User: The target is the bacterial addiction module toxin RelE.

Target sequence: MSYKVITLSYFDKQAKRLVKKYPSLKQELISLIESLQNNPTQGVGIGNNCFKIRIAIASKGKGKRGGARIISHVHIDKEKVYLLSMYDKAEQENISDLQIKALLNLIH

Starting nanobody sequence: EVKLVESGGGLVQPGGSLRLSCAASGSISSFIVMGWYRQTPGKQRDLVADIIGSSLAFYGDSVKGRFTISRDNTKNTVYLQMNSLKPEDTAVYYCYGLDSDSTGYWGQGTQVTVSS

Modelled complex:
Amino acid sequence: MSYKVITLSYFDKQAKRLVKKYPSLKQELISLIESLQNNPTQGVGIGNNCFKIRIAIASKGKGKRGGARIISHVHIDKEKVYLLSMYDKAEQENISDLQIKALLNLIH
Amino acid sequence: EVKLVESGGGLVQPGGSLRLSCAASGSISSFIVMGWYRQTPGKQRDLVADIIGSSLAFYGDSVKGRFTISRDNTKNTVYLQMNSLKPEDTAVYYCYGLDSDSTGYWGQGTQVTVSS
């Protein structure tokens, strides 16, 4: 079974900023996208078929727990995974339910 | 067998524009990365621009603001719009694709020459 991974424009803007700051994140994103195609429900479930995925920032030396977070949404019926948001845990502790719902409203 | 075929290279004056195209031929499901690298003699290939997934684009510092990468996911085709070209942009430009099995593909290259 193979899911298509789709990134929202909100995610893209966040990812561009973080990869500029932490270049190692580009390869981590490529690797994550590869693995999500066959394992779409990675990370910790946070409701609404959304998951919080941890990604290491190698240049920070803190591993996955001190690195970045990616919020995904899995649409099983359409075999799609949407990447909704990406943030550095040092800059943002969590994402609110309100923000997640706003991002979900952008999915057609 | 999958092949990447570039087109659109050529000779142009400084300040000019070119549009490169790269199409995948053969049967392939999709690329998770498509993009462009360039190489001058005696140097390593340098990233010009790539797209990860459907829309996430990155650019090399020397081309940011001047070049625009775009992708037609329905055709497995990637484009590079090159504006405000400089002599330093003279190189062989290679299309690159990474498929869902982490197999990388390179095109044969197309020459871009920017000369006054």

All structures and binding outcomes here are computed predictions, not measurements.

Hypothetically, would S55R/L56K make this binder worse or better at binding RelE?

Reply: Far worse, by prediction, so the starting sequence remains the working design. In its CDR2 loop, S55 hydrogen-bonds to target T7 and D12, while L56 rests against target D12, A15 and K16. The variant has no reliable bound structure. Positive charges might seem suited to D12, but these long side chains may crowd the site or repel K16.

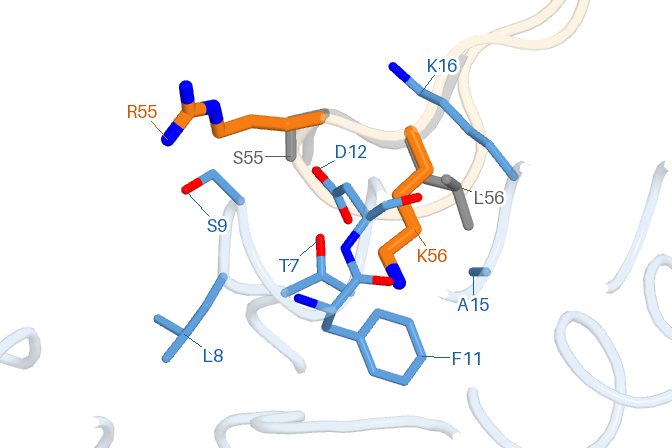
S55R/L56K is overlaid on the earlier pose near target T7, D12 and K16, with old side chains gray, new ones orange and target residues blue. Here and below, any dashes link polar atoms that lie close in one sampled model; a bond that most other predictions lack is treated as absent in the text.

User: Classify the effect of D50Y/L56Y/D99Y on affinity: enhancing, neutral or detrimental?

Reply: Strongly detrimental, as modelled. Binder D50 forms a salt bridge with target K26 that tyrosine cannot reproduce, and a ring may be too large for L56's place. D99, in CDR3, has no stable contact to lose. The variant cannot be placed with confidence, and no single change can be blamed.

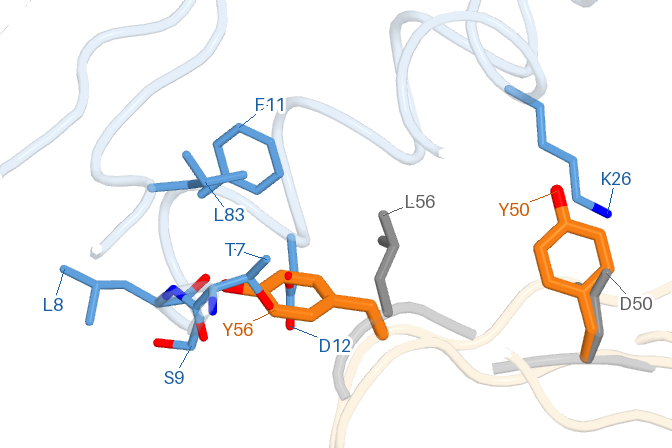
D50Y and L56Y are superimposed on the earlier pose near target F11, D12 and K26.

User: Does I52V/S54T/F58L turn this into a better or a worse binder?

Reply: A much worse binder is predicted. In the working design's CDR2, I52 lies against target K26 and I30, F58 against target V19 and K26, and S54 grazes target I6 and T7. Shrinking the hydrophobic residues plausibly loosens their fit against the helices, though the variant's pose is too uncertain to show it.

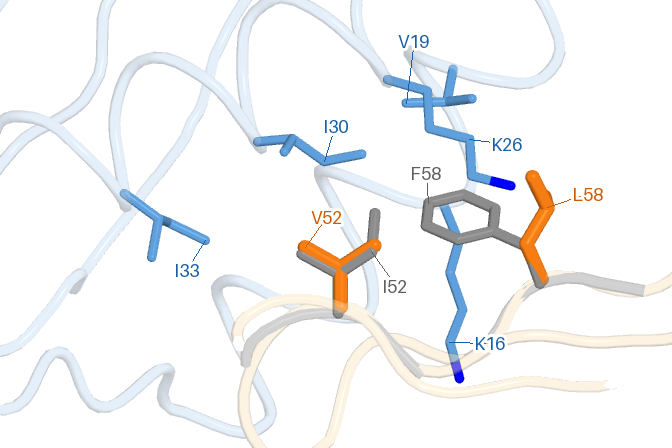
I52V and F58L are laid over the earlier pose beside target V19, K26 and I30.

User: Gain, loss or no change from L56F/L98Y?

Reply: A large predicted loss, with no dependable binding position. Phenylalanine keeps binder position 56 hydrophobic but may not fit against target D12, A15 and K16 as leucine does. Tyrosine also adds bulk in CDR3, where L98 only brushes target I30, so either change could be responsible.

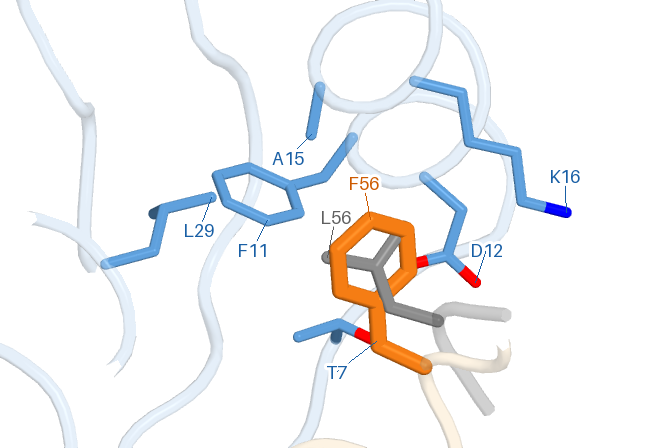
L56F is shown with target D12, A15 and K16.

User: Would the I32T/S55D variant bind better or worse than the working design?

Reply: Far worse, according to the prediction. I32, in CDR1, sits against target I33 and E34, and threonine offers less nonpolar surface there. S55D puts a negative charge where serine hydrogen-bonds to the acidic target D12. Weaker packing and repulsion are both plausible, but no trustworthy pose is available to check.

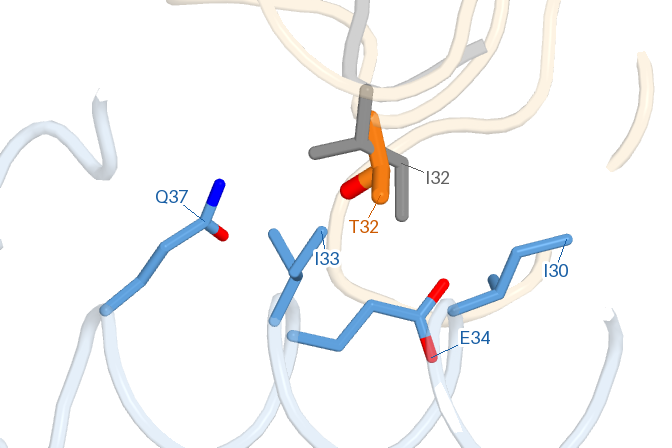
I32T appears beside target I30, I33, E34 and Q37.

User: Would S54Y be expected to make binding worse or better?

Reply: Better, by prediction, and Y54 enters the working design. Serine only skims target I6 and T7, whereas tyrosine reaches target K4, lying against it and forming a hydrogen bond. That probably explains the gain: a ring suits lysine's carbon chain, and a hydroxyl offers a polar partner.

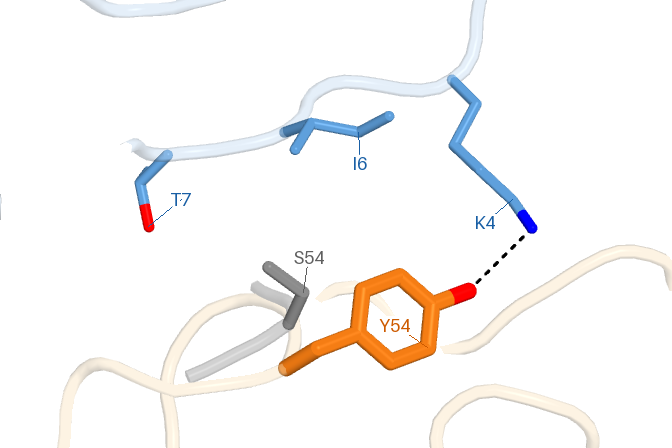
S54Y is shown with target K4, I6 and T7.

User: Is V33I enhancing, neutral or detrimental for affinity?

Reply: Strongly detrimental in this prediction. Binder V33, in CDR1, nestles against target I30, and with isoleucine no convincing complex emerges. The change adds only a methylene group, and the contacts do not explain so large an effect.

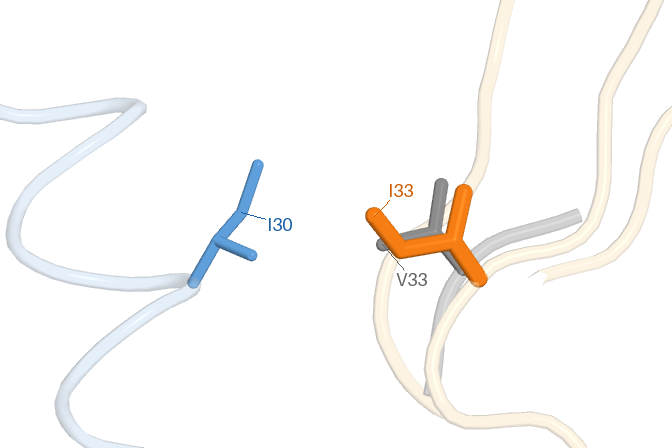
Binder V33I is shown beside target I30.

User: Does S55N make a better or a worse binder?

Reply: A worse one, as modelled. Asparagine hydrogen-bonds to target T7, including its backbone, but gives up serine's bond to D12. Elsewhere, binder Y54 gains a backbone hydrogen bond with target V5 and packing on I6, and target I33 meets binder I52 instead of I32. Binder L56 loses target A15 and K16. The longer side chain may shift the loop toward the target's strand at the expense of helix packing.

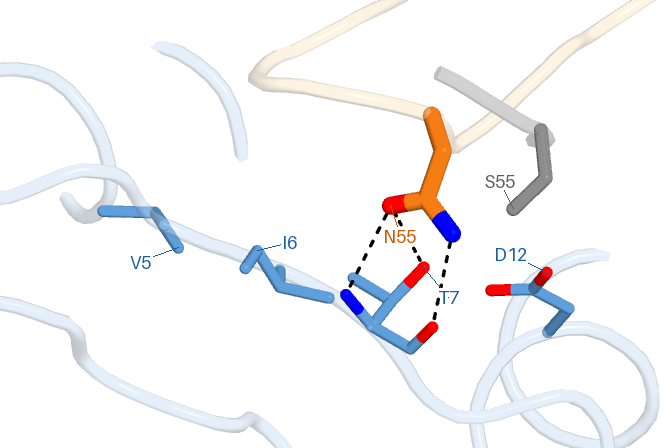
S55N appears with target V5, I6, T7 and D12.

User: Gain, loss or no change from I32V/Y54W/F58I?

Reply: A large computed loss, with the binding position unresolved. Valine trims the side chain facing target I33 and E34, tryptophan replaces the tyrosine bonded to target K4, and isoleucine removes the ring lying on target V19 and K26. All retain nonpolar surface, which suggests that shape matters too.

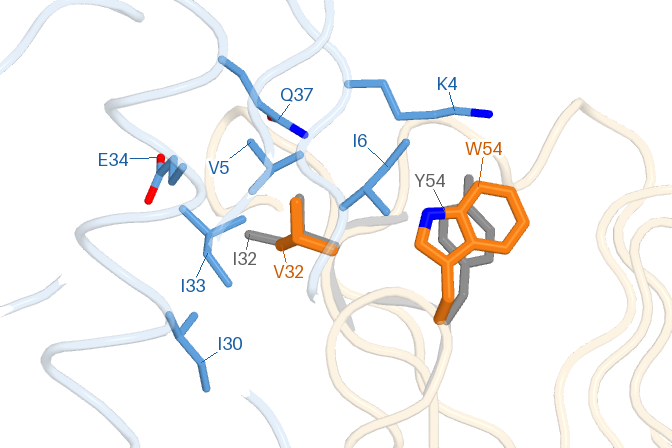
I32V and Y54W are overlaid on the earlier pose near target K4, I33 and E34.

User: Would G53L/A57I bind better or worse than the working design?

Reply: Better, in the prediction, and both changes carry forward. Binder G53 has no lasting contact, but leucine reaches target V5 on the strand and I33 on a helix. Position 57 only grazes target K16 before and after. Covering that hydrophobic patch with L53 is the likelier explanation, although neither change is tested alone.

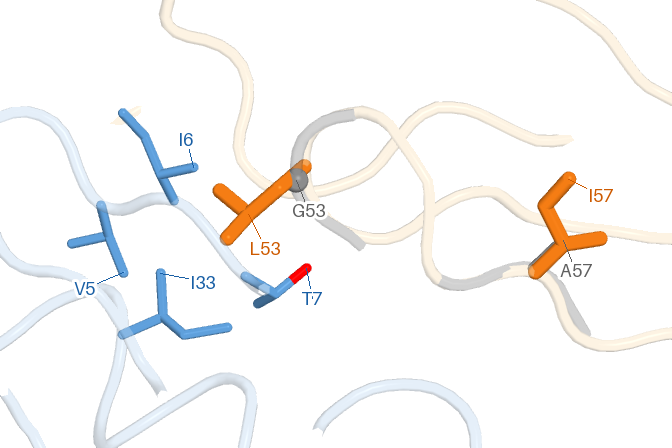
G53L/A57I is shown with target V5, I6, T7 and I33.

User: With L53 and I57 present, would V33I make binding worse or better?

Reply: Worse, as predicted, so valine stays. This time the complex is defined, and isoleucine rests on target I30 just as valine does. The contacts offer no reason for the decline.

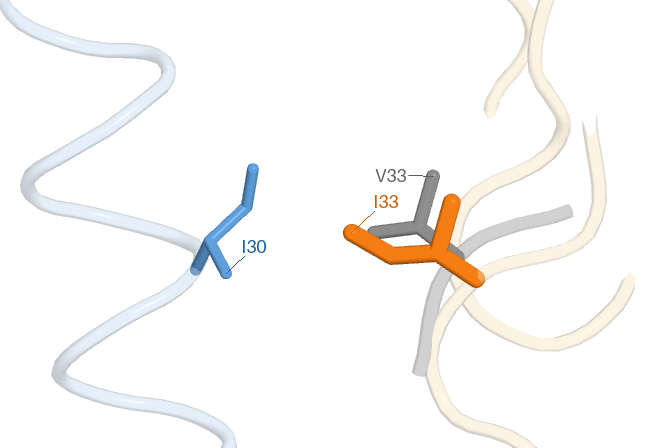
Binder V33I appears next to target I30.

User: Classify S30G/V33I/Y54E: enhancing, neutral or detrimental?

Reply: Enhancing for predicted affinity, and all three changes join the working design. Binder I33 still lies on target I30. G30 loses serine's faint touch on target Q37, and E54 has no steady partner, though Y54 by now only skims target K4. The backbone of binder S100 gains a hydrogen bond to Q37, while binder I52 leaves target K26. Since V33I alone is unfavorable, the accompanying changes may let the loops settle differently, but none can be credited individually.

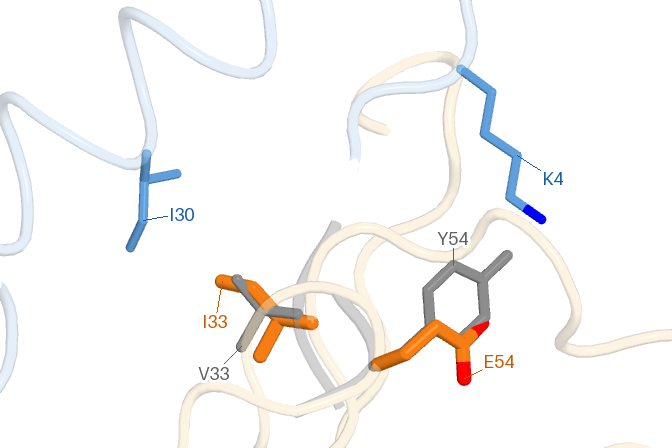
V33I and Y54E are shown with target K4 and I30.

User: Does L53I/F58L give a better or a worse binder?

Reply: A much worse one, by prediction. Binder I53 keeps leucine's contacts with target V5 and I33. F58 now spans target K16, V19 and K26, whereas L58 misses V19, and binder I52 also loses target I30. This points toward the missing ring, although altered branching at 53 may contribute.

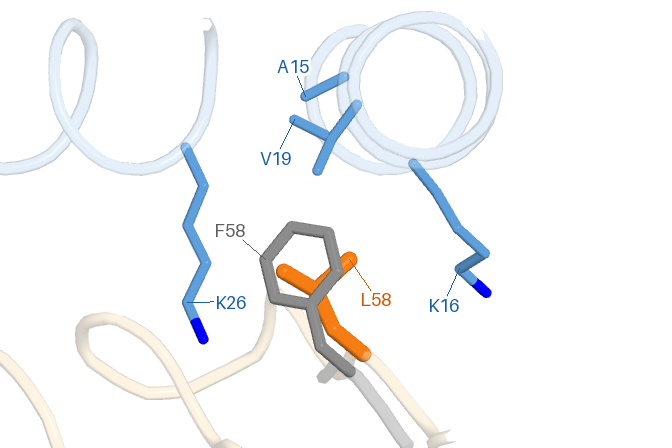
F58L appears among target A15, K16, V19 and K26.

User: Gain, loss or no change from D50Q/F58Y/S100T?

Reply: A large modelled loss, with no credible pose. Glutamine removes the charge paired with target K26, and tyrosine adds a hydroxyl to the ring against target V19, where burial could be costly. Binder S100 bonds to target Q37 through its backbone, which threonine could in principle preserve, making that change a less obvious suspect.

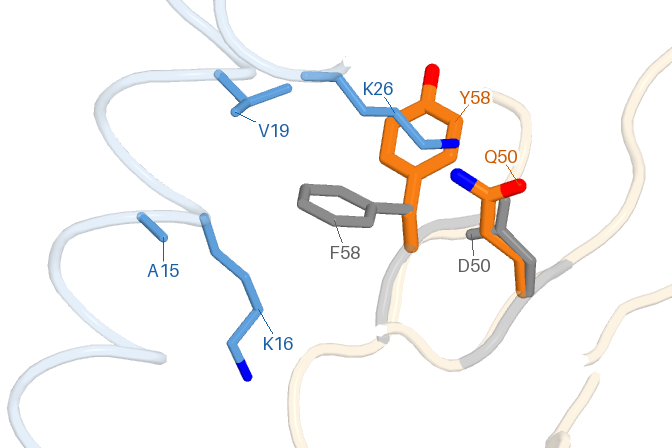
D50Q and F58Y are superimposed on the earlier pose near target K16, V19 and K26.

User: Would the I52P variant bind better or worse than the working design?

Reply: Far worse is the prediction. Binder I52 presses against target I30. Proline has less reach, restricts the backbone and lacks an amide hydrogen, so it may distort CDR2. The variant's own contacts cannot be assigned reliably.

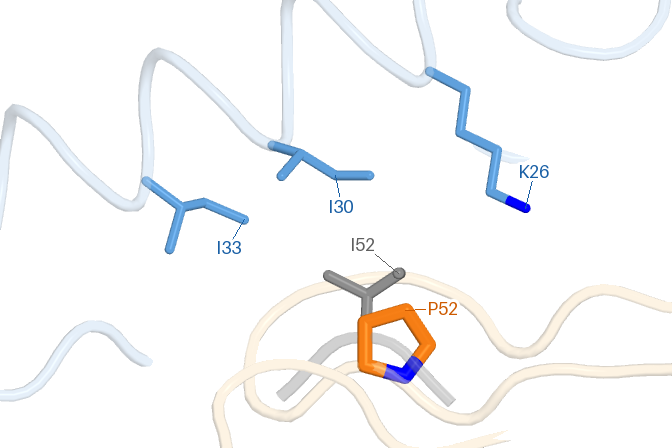
I52P is laid over the earlier pose beside target K26, I30 and I33.

User: Hypothetically, would I33V/L53Q/F58Q make the binder worse or better?

Reply: Far worse, as computed, with no well-defined complex. Binder position 33, facing target I30, returns to a valine that earlier designs accommodate. The glutamines seem likelier causes, since they put polar amides where L53 covers target V5 and I33 and where F58 covers target V19 and the flanking lysines.

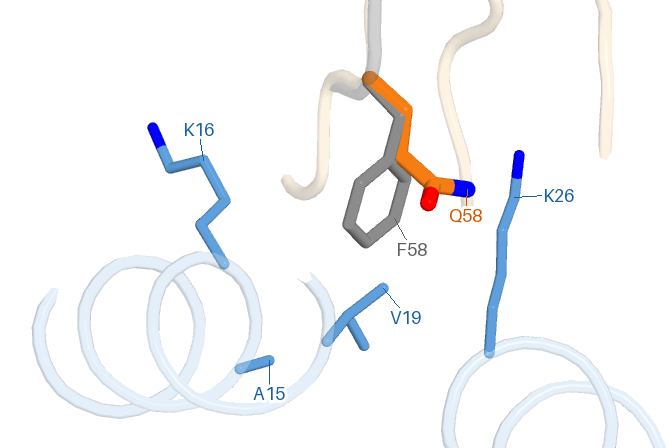
F58Q is overlaid on the earlier pose near target K16, V19 and K26.

User: Is I57F enhancing, neutral or detrimental?

Reply: Detrimental to predicted affinity, so I57 stays. Either side chain makes only glancing contact with target K16, and binder I52 even regains target K26. These contacts do not account for the loss.

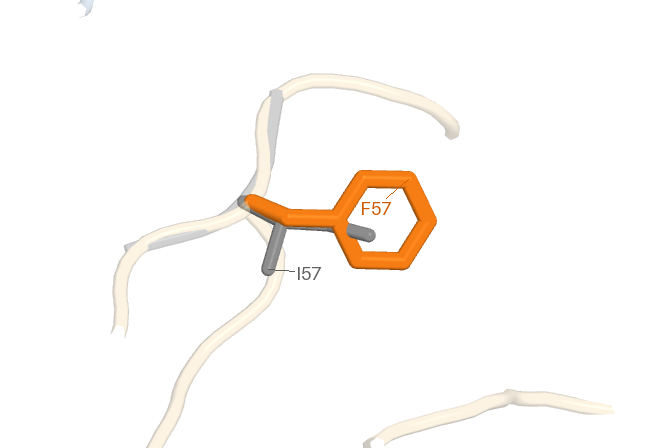
I57F is shown with no target residue near enough to draw.

User: Which design is best overall?

Reply: The working design carrying S30G/V33I/G53L/S54E/A57I, which is predicted to bind far better than the start and has a confidently modelled interface.

Its sequence: EVKLVESGGGLVQPGGSLRLSCAASGSISGFIIMGWYRQTPGKQRDLVADIILESLIFYGDSVKGRFTISRDNTKNTVYLQMNSLKPEDTAVYYCYGLDSDSTGYWGQGTQVTVSS

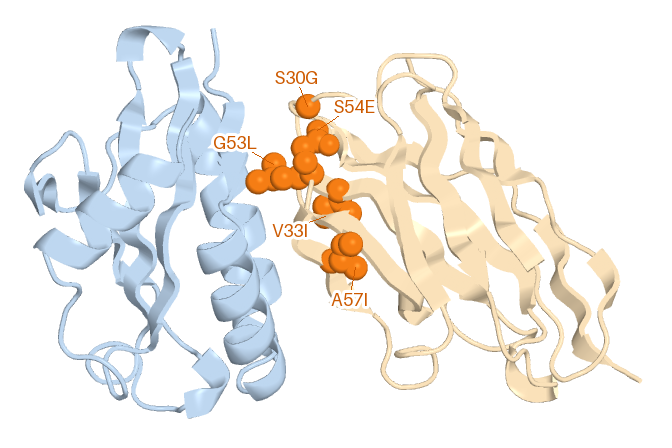
The whole final complex shows the target in pale blue and the binder in pale orange, with side chains that differ from the start as orange spheres.

User: What does this target want from a binder?

Reply: The predictions favor closely fitted hydrophobic side chains from CDR1 and CDR2. Binder I32 covers target I33 and E34, binder I33 and I52 meet target I30, and binder L53 bridges target V5 and I33. Leucine is favored at 56, against target D12, A15 and K16, and phenylalanine at 58, across target K16, V19 and K26.

Around that packing, they favor an acid at binder 50 for target K26 and a small hydroxyl side chain at 55 for target T7 and D12. CDR3 adds hydrogen bonds from S102 to target E34 and from the S100 backbone to target Q37. Binder position 54 need not touch the target, and framework K64 remains near the like-charged target K20, with no alternative tested.

The predictions argue against proline at binder 52, asparagine at 55 and phenylalanine at 57. Less directly, because the changes come in groups, they discourage shrinking 32 or 52, making 53 polar, removing the charge at 50, putting charges at 55 or 56, adding a ring at 56, or replacing F58. Isoleucine at binder 33 is favored only in company with G30 and E54, so even a conservative change needs judging alongside its neighbors.